The target is the NAC domain of the transcription factor JUNGBRUNNEN 1 from Arabidopsis thaliana.

Target sequence: PLPGFRFHPTDEELLGYYLRRKVENKTIKLELIKQIDIYKYDPWDLPRVSSVGEKEWYFFCMRGRKYRNSVRPNRVTGSGFWKATGIDKPVYSNLDCVGLKKSLVYYLGSAGKGTKTDWMMHEFRLPSTTKTDSPAQQAEVWTLCRIFKR

Starting nanobody, numbered sequentially along the chain: QVQLVESGGGMVQPGGSLRLSCAASGFTFSDDAMHWVRRAPGKGPEWVSTITAYRGYIYYADSVKGRFTISRDNAKNTLYLQMNSLKPEDTALYYCAKKGVYYSGGGGRFGYWGQGTQVTVSS

All structures and effects described here come from computation, and none has been measured experimentally.

We begin by editing the binder with A53G+R55E+S104G, and the modelled interaction gets stronger. Binder Ala53 only brushed target Arg48, and none of the new residues makes a lasting contact. The nanobody shifts, so that its Tyr54 leaves target Trp44 and Pro47 for Arg48, while its Asp31 loses a backbone hydrogen bond to that arginine. No single edit can take the credit, but together they give us the template, the running best on which we build.

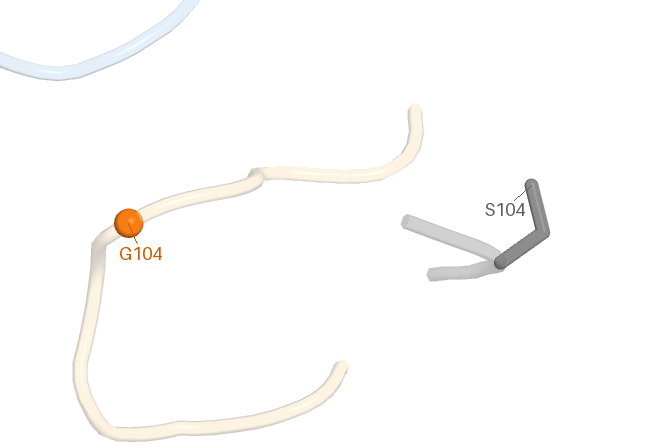
The S104G edit has no target residue near enough to draw; close-ups show old side chains in gray, new ones in orange and target residues in blue. Dashes in these pictures mark polar contacts in a single prediction; the description keeps to bonds found in a majority of the models.

Trial two, D32E+G107L+R109G, is predicted to bind worse. In the binder's CDR3, Leu107 just reaches target Ser110, and Gly109, like the arginine before it, skims the target loop around Gly78. Binder Tyr103 gains a hydrogen bond to target Asp37, but binder Trp47 slips off target Gly109, possibly the costlier change.

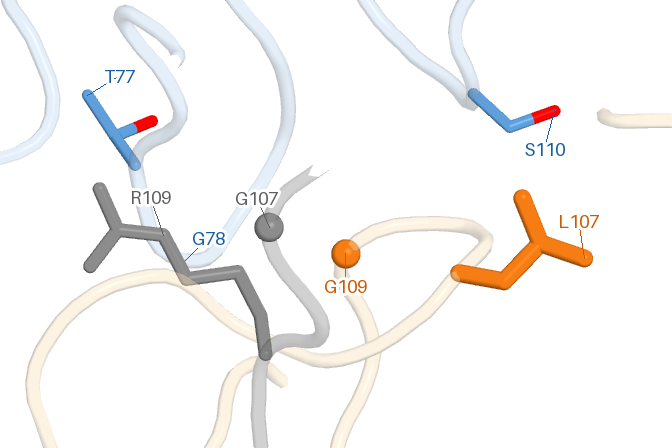
R109G and G107L are shown with target Thr77, Gly78 and Ser110.

With G100T+Y103I+R109L, the modelled interaction gets much weaker. Binder Gly100 and Arg109 lay lightly against the target's Gly78 loop, and now the nanobody cannot be placed reliably. That leaves no trustworthy contacts to explain the loss.

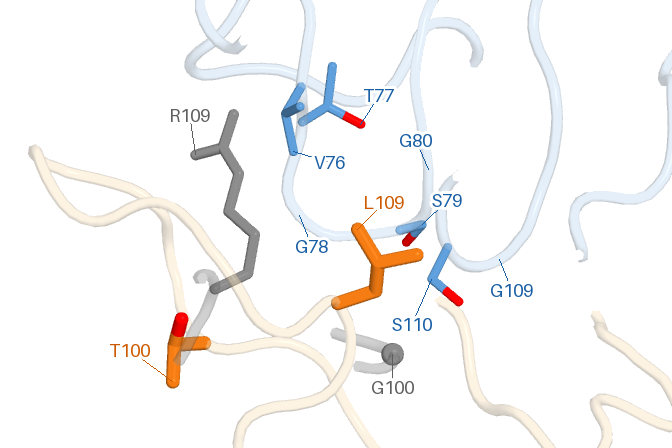
R109L and G100T appear with target Val76 through Gly80, Gly109 and Ser110.

Next comes D31E+R109G, which weakens the modelled interaction. Binder position 31 stays unengaged, while position 109 withdraws from target Val76 and Thr77. The binder's Glu55 gains a salt bridge to target Arg48, and its Tyr102 settles against target Tyr39 and Lys40. These look like gains, so the contacts explain the result poorly.

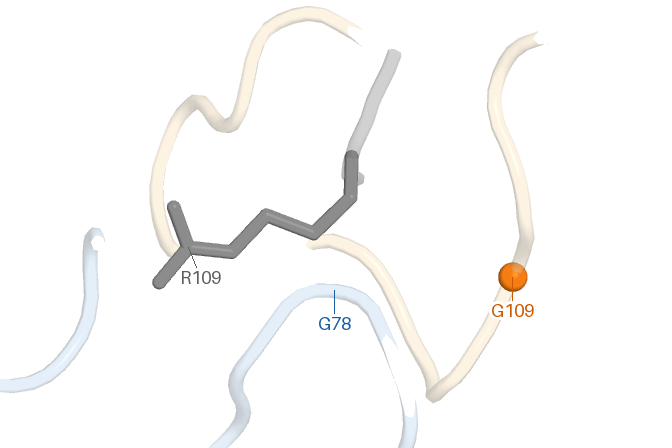
R109G is drawn beside target Gly78.

Trial five, G53A+E55R+F110L, leaves predicted binding about the same. Binder Phe110 had no stable partner, whereas Leu110 rests on target Ser79 and forms a hydrogen bond with target Gly78, backbone to backbone. With CDR2 back to its starting sequence, binder Tyr54 returns from target Arg48 to Trp44. The effects may offset each other, and we keep the template.

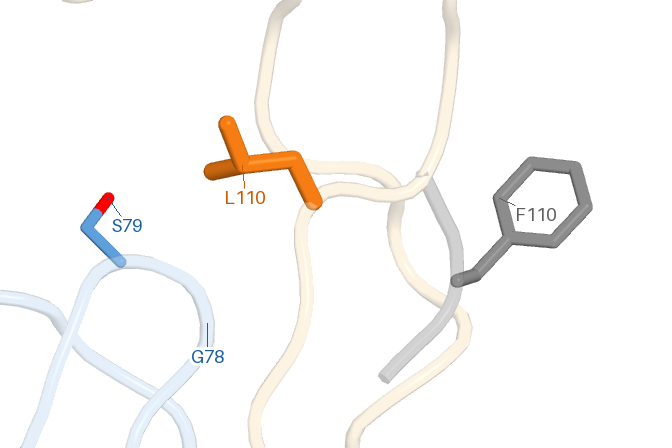
F110L is seen with target Gly78 and Ser79.

The combination Y54G+Y102G+Y103G is predicted to bind far worse. Binder Tyr54 lay against target Arg48, and binder Tyr102 against target Val76, and glycine cannot replace those broad aromatic surfaces. New hydrogen bonds to target Tyr67 and Thr77 apparently fail to compensate. An already glycine-rich CDR3 may also become too flexible.

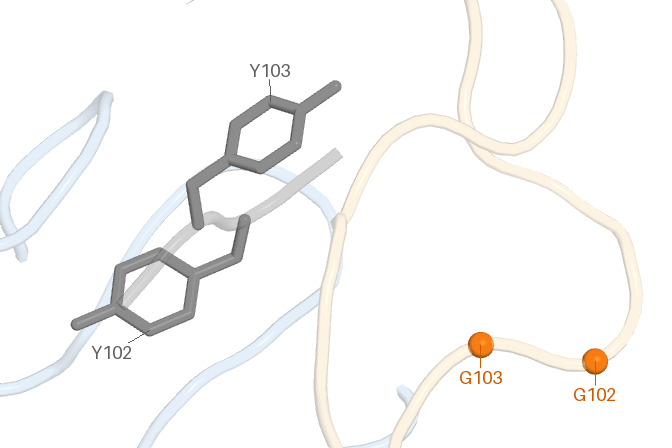
Y102G and Y103G are shown, with no target residue close enough to include.

For V101G+G106S+R109G, the modelled interaction is again much weaker. Binder Gly109 makes a backbone hydrogen bond with target Gly78, and binder Lys99 pairs with target Asp42. In the shifted pose, however, the binder's Trp47 loses target Gly109 and its Tyr54 loses target Arg48. Perhaps that aromatic packing is worth more than the added polar contacts.

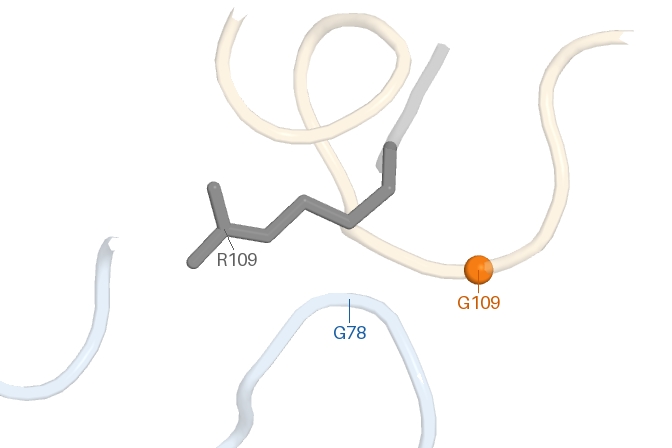
Here R109G appears alongside target Gly78.

Trial eight, R109G+F110L, is predicted to bind better and becomes the template. Binder Leu110 again forms the backbone hydrogen bond to target Gly78 that phenylalanine lacked, while binder Gly109 grazes target Thr77 and Gly78. Two smaller neighbors may let CDR3 fit this loop more comfortably. Both edits have appeared in other combinations without a gain, so the pairing may matter.

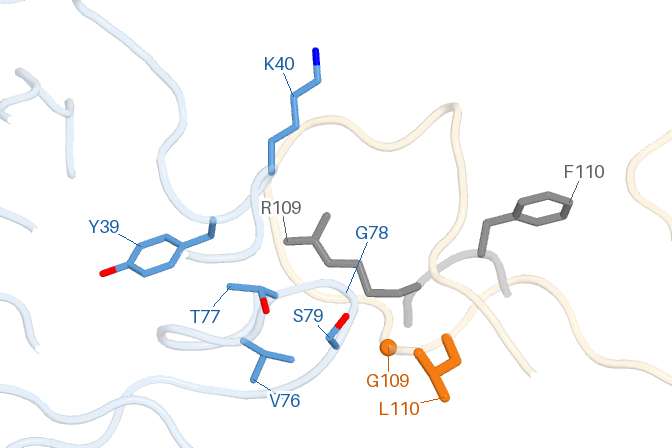
R109G and F110L are drawn with target Tyr39, Lys40 and Val76 through Ser79.

Adding Y102G+G107L makes little difference to predicted binding, and we do not carry it forward. Binder Tyr102 had no firm contact in this template, and binder Leu107 finds hydrophobic partners in target Val76 and Ala111. Against that, the binder's His35 loses its packing with target Ser79 and its Leu110 loses the bond to target Gly78, plausibly an even trade.

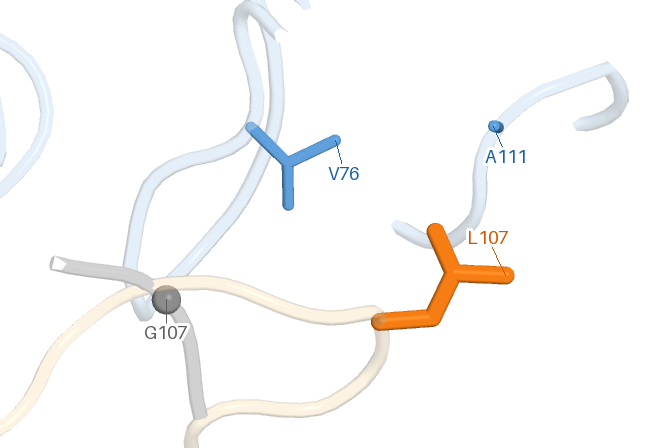
G107L is shown with target Val76 and Ala111.

Now take K99L+Y103D+G106D: the modelled interaction gets far weaker. Binder Lys99 formed a salt bridge with target Asp45, which leucine cannot do, and binder Gly106 lay near target Asp37, where an aspartate could be repelled. Charge is a reasonable suspect, but the new placement is too uncertain to confirm it.

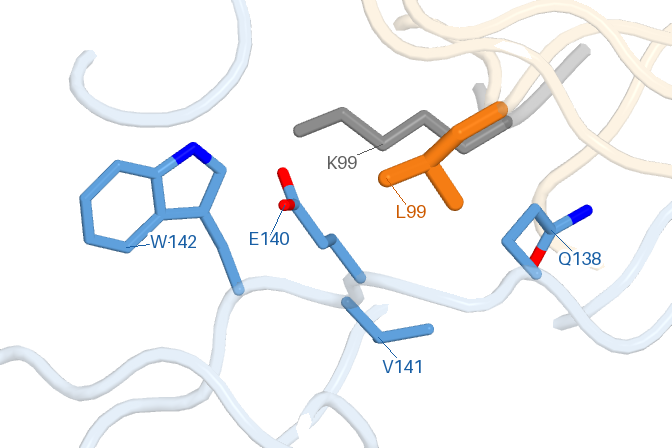
K99L appears with target Gln138, Glu140, Val141 and Trp142.

Trial eleven, Y54T+G105D+G107T, is predicted to bind worse. Binder Thr54 only grazes target Arg48, where the tyrosine sat snugly. Binder Asp105 meets target Tyr67, and binder Thr107 just reaches target Arg72, but the salt bridge from binder Lys99 to target Asp45 breaks. The losses at Arg48 and Asp45 probably outweigh the new contacts.

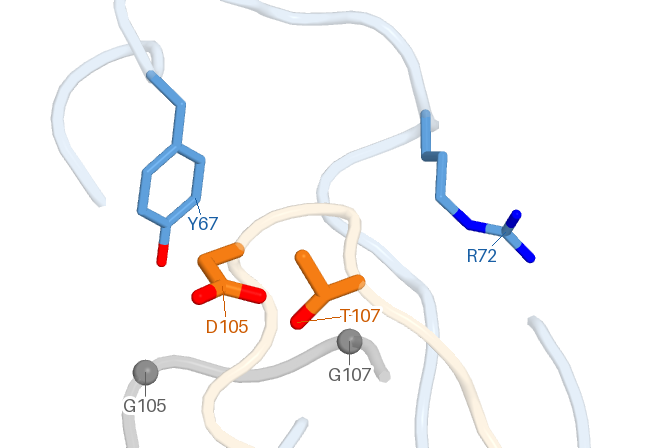
G105D and G107T are seen with target Tyr67 and Arg72.

Predicted binding falls sharply with T52L+G106V. Binder Thr52 rested against target Trp44, and binder Gly106 skimmed target Asp37, Pro73 and Val76. Larger side chains might crowd either spot, although no dependable pose emerges to show it.

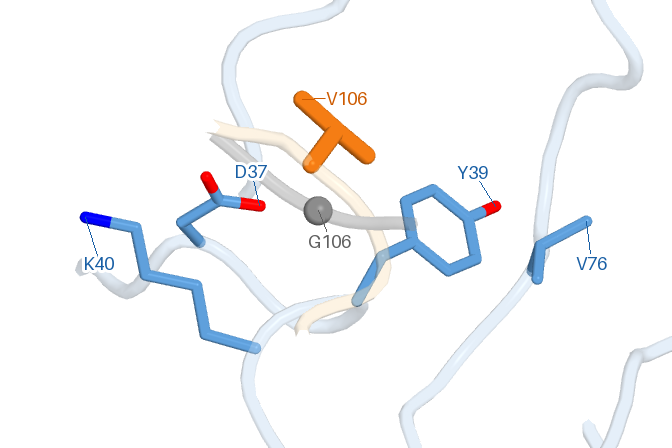
G106V is drawn with target Asp37, Tyr39, Lys40 and Val76.

With D31E+Y102G+G107L, the modelled interaction gets slightly stronger, and we have a new template. Binder Leu107 brushes target Gly109 and Ser110, and binder Tyr103 settles onto target Lys40. As in trial nine, packing at target Ser79 and the backbone bond to target Gly78 are lost. Only D31E separates the two trials, yet binder Glu31 makes no lasting contact, so its small effect is presumably indirect.

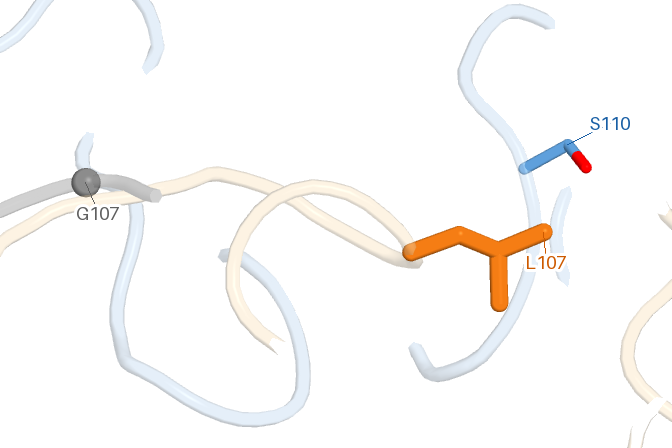
G107L is shown beside target Ser110.

Trial fourteen, Y54E+Y103Q+G105S, is predicted to bind worse. Binder Tyr54 leaned on target Arg48, while binder Tyr103 lay along target Lys40 and hydrogen-bonded to target Asp37. Neither replacement holds a contact, even though glutamate could in principle pair with arginine. Binder Ser105 meets target Pro73, apparently too little in return.

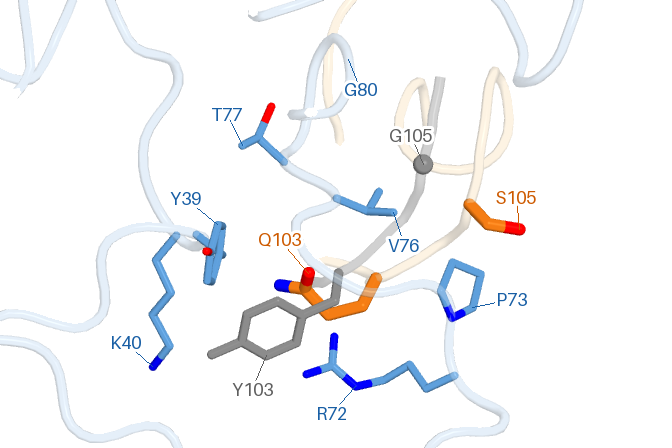
Y103Q and G105S appear with target residues including Tyr39, Lys40, Pro73 and Val76.

Restoring three starting residues with E55R+G104S+G109R makes the modelled interaction much weaker. In the template, binder Glu55 forms a salt bridge with target Arg48, and reversing its charge removes that pairing. Binder Ser104 and Arg109 engage the target's Gly78 loop less than the glycines did, and binder Lys99 and Tyr103 lose packing too. Both charge and bulk may contribute.

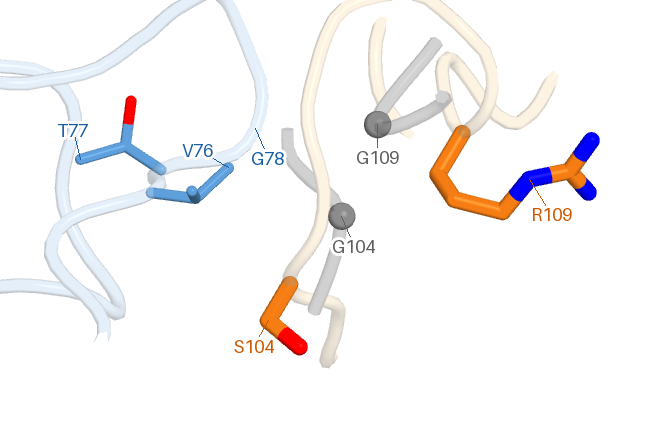
G104S and G109R are drawn with target Val76, Thr77 and Gly78.

The best design is therefore the template from trial thirteen, carrying D31E+A53G+R55E+Y102G+S104G+G107L+R109G+F110L. It is predicted to bind far better than the starting nanobody, with moderate confidence in the modelled interface.

Final sequence: QVQLVESGGGMVQPGGSLRLSCAASGFTFSEDAMHWVRRAPGKGPEWVSTITGYEGYIYYADSVKGRFTISRDNAKNTLYLQMNSLKPEDTALYYCAKKGVGYGGGLGGLGYWGQGTQVTVSS

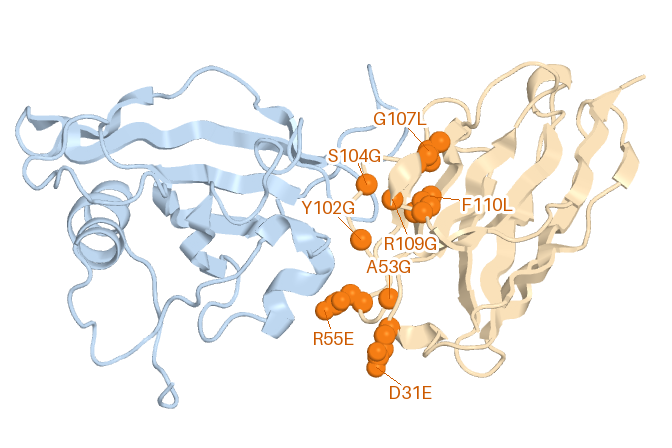
The final complex shows the target in pale blue and the binder in pale orange, with side chains that differ from the start as orange spheres.

So what does this target want? The predictions favor a largely aromatic surface on the binder's framework and CDR2: Trp47 against target Leu108, Gly109 and Thr115, Tyr57 against target Trp119 and Lys149, and Tyr59 against target Leu108 and Thr117, with hydrogen bonds to target Asp118 and Trp119. Small binder residues fill in, with Ala33 and Thr52 on target Trp44 and Thr50 on target Leu108, while binder His35 hydrogen-bonds to target Ser79.

Around that surface, they favor complementary charges and well-placed tyrosines. Binder Tyr54 and Glu55 share target Arg48, binder Lys99 pairs with target Asp45, and binder Tyr103 spans target Asp37 and Lys40. Near the target's Gly78 loop, the favored binder has glycines at 104 and 109 together with leucine at 110.

The predictions argue against replacing the binder's Tyr54 or Tyr103, removing its charge at 99, reversing its charge at 55, or enlarging its residues at 52 and 106. Those edits all came in combinations, so each warning remains an inference.